Target, a NinB family protein: MAERITLSMREPVQAHKALMHAWTHAKAWLMAGHRLVLEVRPETRRDGHNRHFHSLIGQISRQLGGQLADAEDAKRILISAFKIDTRNDPDLAEDWAKFGEVRMGHGLRGEVVLMGVQSRDFTIKLARAFIEWLYAFGVEQGVQFKAWEGDQ

Starting binder, a 94-residue minibinder: ERGNRFLFRFLFRRLMERLKGGNKEKREKLREFRKDFPDGSSSESARQFRKELRSLIEDFRDESGDFPDDDPARYRAIRKFLSRVRDLISLLLR

The site is mostly helical. It includes the target's Arg45, His49, His52, Asp85, Thr86 and much of the stretch from Arg128 to Glu140, with loops around Asp89 to Leu92 and Phe145 to Glu149. The binder meets it with helix 1, helix 4 and the loop before helix 4. All structures and binding effects here are predicted by computer, not measured in a laboratory. Each round makes substitutions in the running best, initially the starting binder, and is compared with it.

Problem: What do Phe6Trp, Arg18Lys and Tyr75Asn do together?

Solution: Predicted affinity decreases sharply, and the variant cannot be placed reliably. Binder Phe6 lay against target Leu92, Arg18 hydrogen-bonded to the backbone of target Glu140, and Tyr75 rested on target His52, Ile131, Tyr135 and Trp148. Asparagine probably cannot fill that largely aromatic pocket, though the blame may be shared.

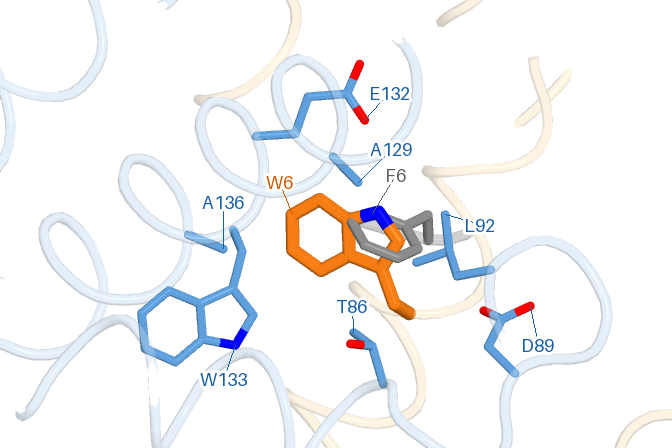
Phe6Trp near target Leu92, Glu132 and Trp133, with the old side chain gray, the new one orange and target residues blue. Only one of the repeated predictions is pictured each time, with dashes for its possible hydrogen bonds; the description keeps to bonds found in a majority of the models.

Problem: How does the binder fare with Arg18Lys and Arg86Ile?

Solution: The pair is expected to enhance affinity and is carried forward. Binder Lys18 forms a salt bridge with target Glu140, replacing the backbone hydrogen bond. Binder Ile86 keeps the contact with target Val139, a suitably nonpolar partner, and also reaches Glu140. Either could account for the gain.

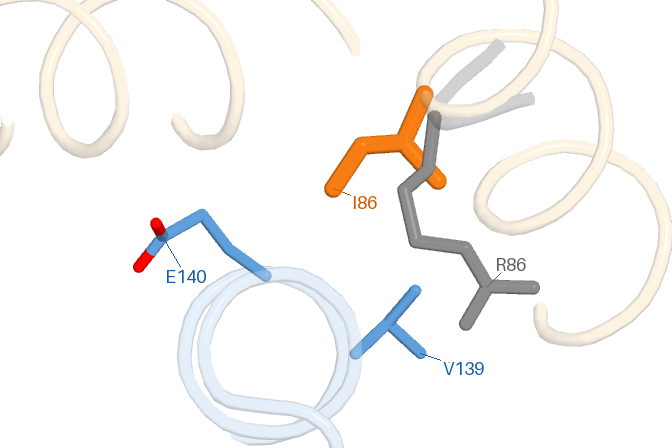
Arg86Ile beside target Val139 and Glu140.

Problem: What follows from Asp69Glu and Tyr75Pro?

Solution: The variant is much less likely to bind, by the model, and has no dependable pose. Binder Asp69 made a salt bridge with target Arg128, which glutamate could in principle retain. Proline seems the likelier culprit, since it removes the ring of binder Tyr75 and can distort helix 4.

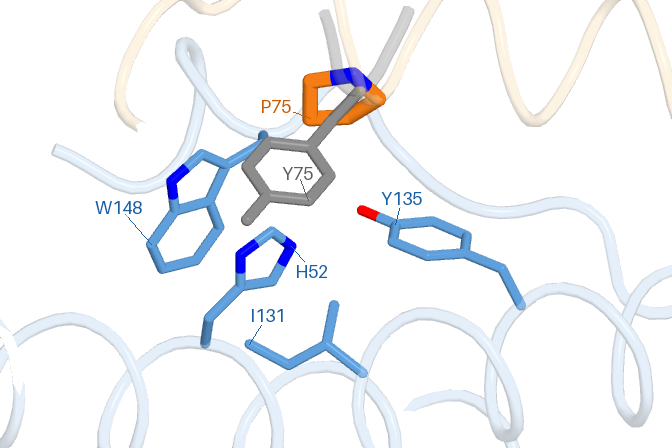
Tyr75Pro overlaid on the earlier design's pose, with target His52, Ile131, Tyr135 and Trp148.

Problem: What is the effect of Arg2Leu, Pro72Glu and Arg76His?

Solution: The predicted effect is strongly negative. Binder Leu2 loses the salt bridge that arginine made with target Asp91. Binder Pro72 sat against target Trp148 and Glu149, while glutamate meets Ala147 and Trp148 and hydrogen-bonds to the latter's backbone. Binder position 76 has no stable contact either way. Less positive charge may suit this acidic site poorly.

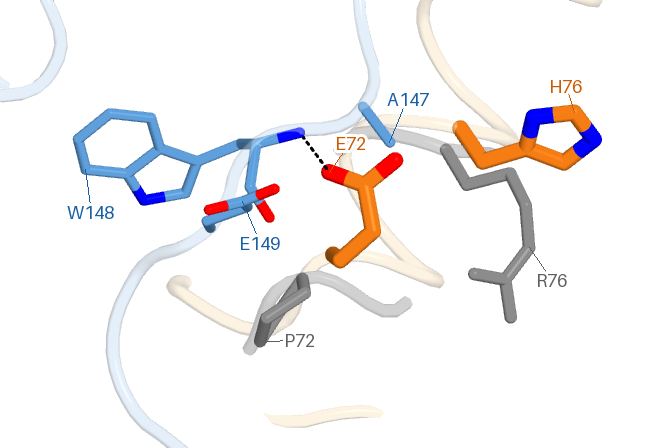
Pro72Glu and Arg76His with target Ala147, Trp148 and Glu149.

Problem: Where do Arg14Tyr and Asp69Ser lead?

Solution: They give a far poorer predicted binder, with no trustworthy placement. Binder Arg14 paired with target Asp85 and touched Trp133, while binder Asp69 paired with target Arg128. Neutral replacements cannot make these salt bridges, which may explain the drop.

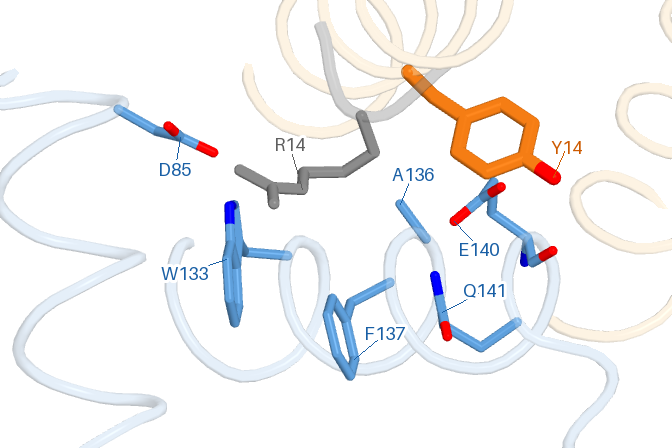
Arg14Tyr overlaid on the earlier design's pose, with target Asp85, Trp133, Phe137 and Glu140.

Problem: What happens with Leu7Met and Arg14Pro, both in helix 1?

Solution: Predicted affinity decreases. Binder Met7 only grazes target Glu132, where leucine sat firmly. Binder Pro14 touches target Glu140 but gives up Asp85 and Trp133. Binder Phe6 also leaves target Asp91 and Leu92, perhaps because proline disturbs the helix.

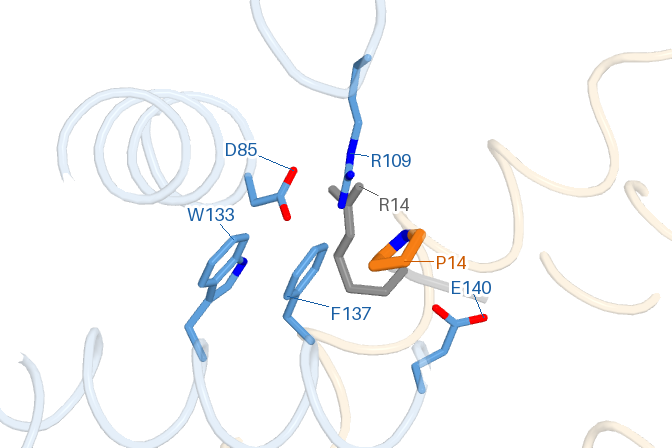
Arg14Pro among target Asp85, Trp133, Phe137 and Glu140.

Problem: How do Phe10Gln and Arg13Tyr change matters?

Solution: This variant is more likely to bind, by the model, and becomes the running best. Binder Gln10 keeps target Trp133 but releases Thr86, Ala129 and Glu132. Binder Tyr13 still lies against target Asp85, without arginine's backbone hydrogen bond. Meanwhile binder Phe6 gains target Thr86, Asp89 and Ala129, suggesting that it takes over space vacated by the other ring.

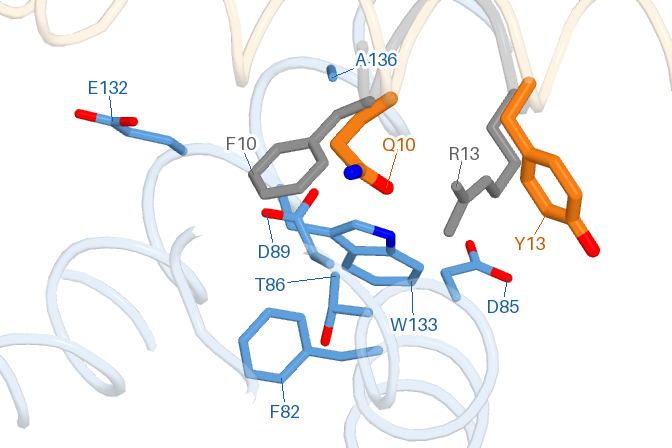
Phe10Gln and Arg13Tyr with target Asp85, Thr86, Glu132 and Trp133.

Problem: What comes of Phe6Glu, Arg9Met and Tyr13Phe?

Solution: These are expected to reduce affinity greatly, and the pose becomes uncertain. Binder Phe6 nestled among target Thr86, Asp89, Leu92, Ala129, Glu132 and Trp133, where glutamate would face like charges. Binder Met9 cannot keep arginine's salt bridges to target Asp89 and Asp91. Losing the hydroxyl of binder Tyr13 looks milder, but is not tested alone.

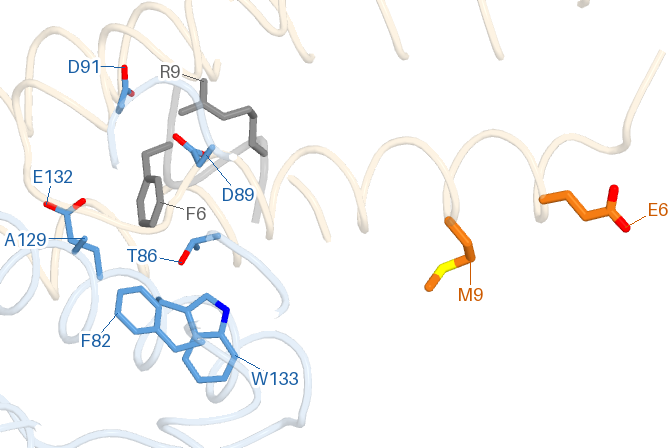
Phe6Glu and Arg9Met overlaid on the earlier design's pose, with target Asp89, Asp91, Glu132 and Trp133.

Problem: What about Tyr13His, Arg14Leu and Ile78Phe?

Solution: Predicted affinity falls steeply, with no reliable pose to inspect. Binder Tyr13 touched target Asp85, Arg14 lay on target Phe137 and Glu140, and Ile78 met target Glu132 and Tyr135. Leucine removes a positive charge near acidic groups, and phenylalanine may crowd helix 4 against the target.

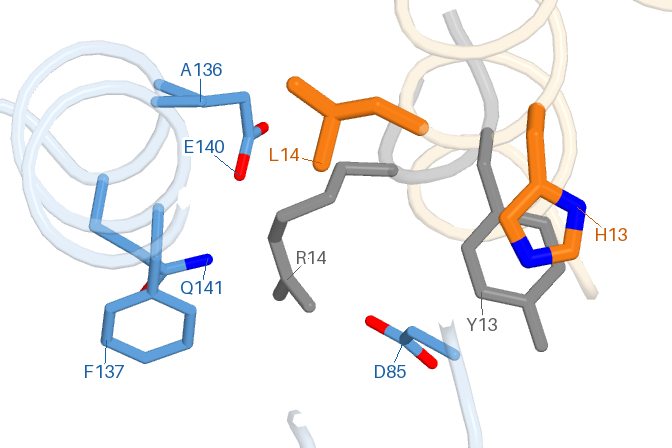
Arg14Leu and Tyr13His overlaid on the earlier design's pose, with target Asp85, Phe137 and Glu140.

Problem: What do Asn4Tyr, Ala73Arg and Ile86Asn bring?

Solution: The predicted effect is positive, and all three are kept. Binder positions 4 and 73 make no lasting target contact before or after, and binder Asn86 retains target Val139 while losing Glu140. The contacts do not explain the gain.

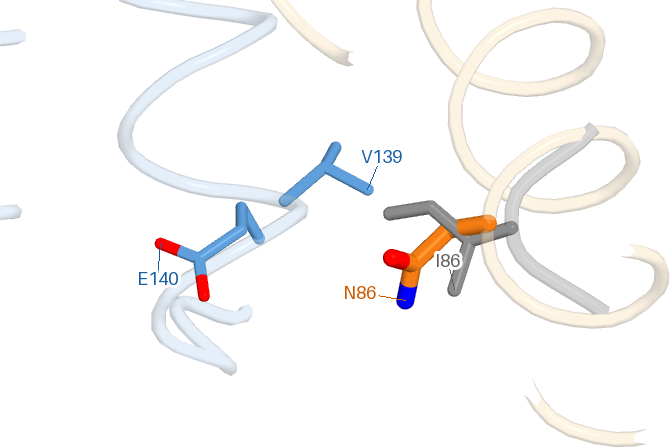
Ile86Asn beside target Val139 and Glu140.

Problem: How does helix 4 respond to Leu82His and Ser83Val?

Solution: The result is a much poorer predicted binder that cannot be positioned with confidence. Binder Leu82 covered target Tyr135, Ala136 and Val139, a nonpolar patch that probably suits histidine badly. Binder Ser83 only brushed target Val139, although valine, a weak helix former, could also contribute.

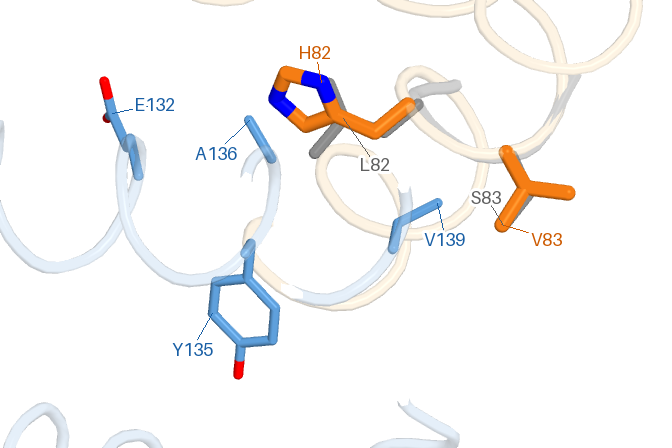
Leu82His and Ser83Val with target Tyr135, Ala136 and Val139.

Problem: What results from Leu15Gln and Ser83Ala?

Solution: Predicted affinity decreases by a wide margin. Binder Gln15 loses leucine's contact with target Glu140, and binder Ala83 loses serine's faint one with target Val139. Binder Phe6 and Ile78 also part from target Leu92 and Tyr135, respectively, so leucine may help hold the wider interface in shape.

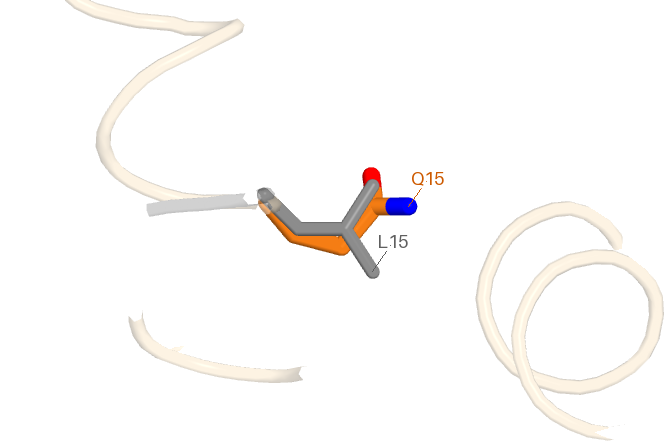
Leu15Gln, with the old binder overlaid on the new pose and no target residue near enough to draw.

Problem: What is the consequence of Phe6Ile and Arg79Val?

Solution: The pair is expected to reduce affinity considerably. Binder Phe6 reached target Thr86, Leu92, Ala129 and Glu132, whereas isoleucine only skims Glu132. Binder Val79 still touches target Tyr135, but binder Ile78 no longer does. Nonpolar character alone appears insufficient at position 6, though losing Arg79 may matter too.

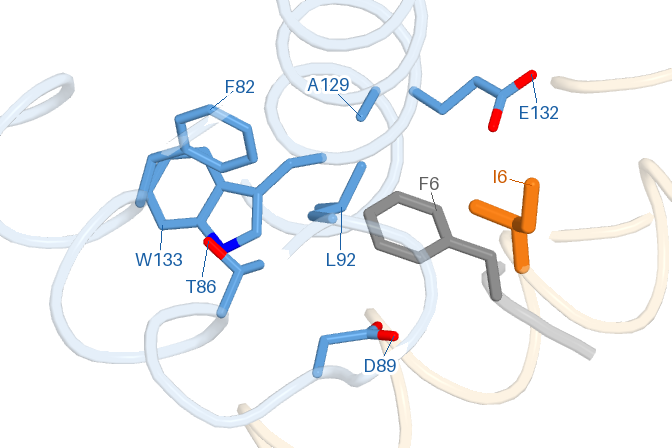
Phe6Ile among target Thr86, Leu92, Ala129 and Glu132.

Problem: What do Gln10Val, Pro72Ser and Arg79Ile produce?

Solution: The variant is far less likely to bind, by the model. Binder Val10 and Ile79 keep target Trp133 and Tyr135, respectively, but Ser72 makes only glancing contact where proline rested on target Trp148 and Glu149. Binder Asp69 loses target Arg128, and binder Tyr75 loses target Trp148. Proline may help set the geometry where helix 4 begins.

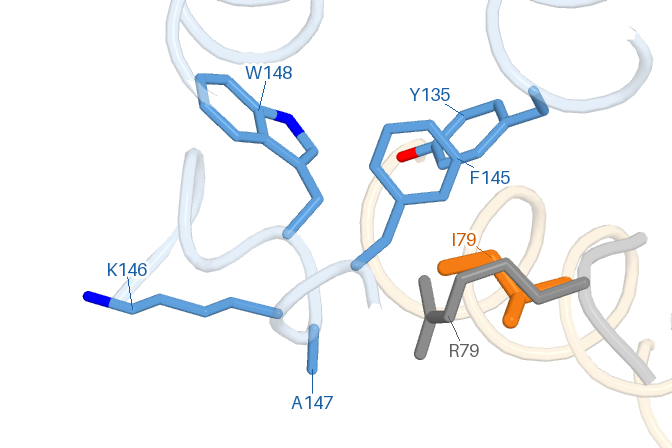
Arg79Ile with target Tyr135, Ala147 and Trp148.

Problem: How do Leu7Phe and Gln10Glu fare?

Solution: The predicted effect is heavily negative, and no convincing pose emerges. Binder Leu7 lay on target Glu132, and binder Gln10 on target Trp133. Phenylalanine may be too bulky, while glutamate, though shaped like glutamine, brings negative charge near target Asp85 and Glu132.

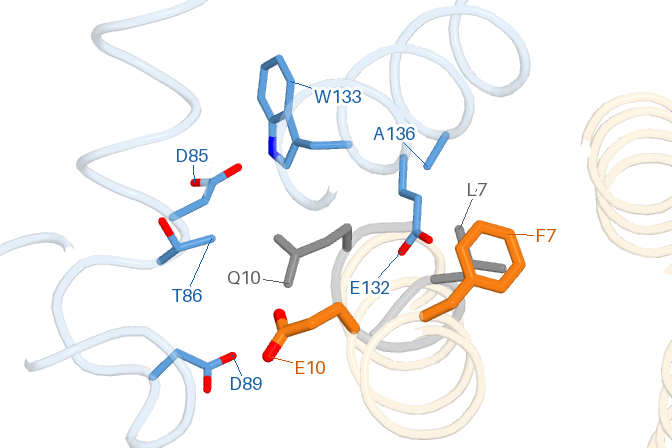
Gln10Glu and Leu7Phe with target Asp85, Glu132 and Trp133.

Problem: What changes with Asp69Gln and Ser83Glu?

Solution: Predicted affinity stays about the same, so the running best stands. Binder Gln69 hydrogen-bonds to target Arg128, and binder Asp70 takes over the salt bridge. Binder Glu83 settles against target Val139, but binder Tyr75 loses target Tyr135 and Trp148, and Ile78 also leaves Tyr135. The gains and losses may cancel.

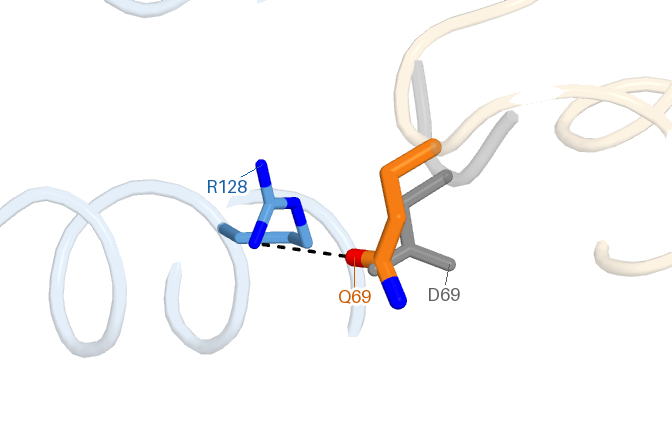
Asp69Gln beside target Arg128.

The overall best comes from round 10 and carries Asn4Tyr, Phe10Gln, Arg13Tyr, Arg18Lys, Ala73Arg and Arg86Asn. It is a far better predicted binder than the start, with a confidently modelled interface.

Final binder: ERGYRFLFRQLFYRLMEKLKGGNKEKREKLREFRKDFPDGSSSESARQFRKELRSLIEDFRDESGDFPDDDPRRYRAIRKFLSRVNDLISLLLR

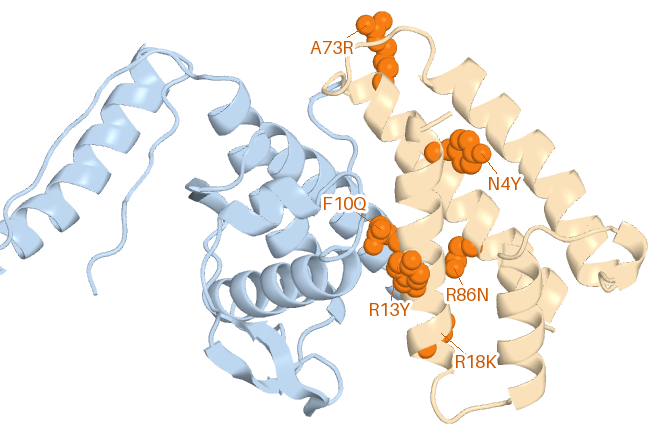
The final complex, with the target pale blue, the binder pale orange and side chains that differ from the start as orange spheres.

Since substitutions always came in groups, preferences at single positions are inferences. On binder helix 1, the predictions favor phenylalanine at 6 against target Thr86, Leu92, Ala129 and Glu132, leucines at 7 and 15, and neutral glutamine at 10 against target Trp133. They also favor positive side chains at binder positions 9, 14 and 18, facing target Asp89, Asp85 and Glu140.

On binder helix 4, they favor Pro72 against target Trp148, Tyr75 in the pocket of target His52, Ile131, Tyr135 and Trp148, Ile78 and Arg79 along target Tyr135, and Leu82 on the nonpolar patch around target Val139. Binder Asp69 and Asp70 complement target Arg128 and Arg45, although glutamine at 69 appears tolerated and position 86 accepts varied side chains.

The predictions argue against adding negative charge at binder positions 6 and 10, removing the arginines at 9, 14 and 79, placing proline at 14 or 75, and replacing Phe6, Leu15, Tyr75 or Leu82 with smaller or more polar residues.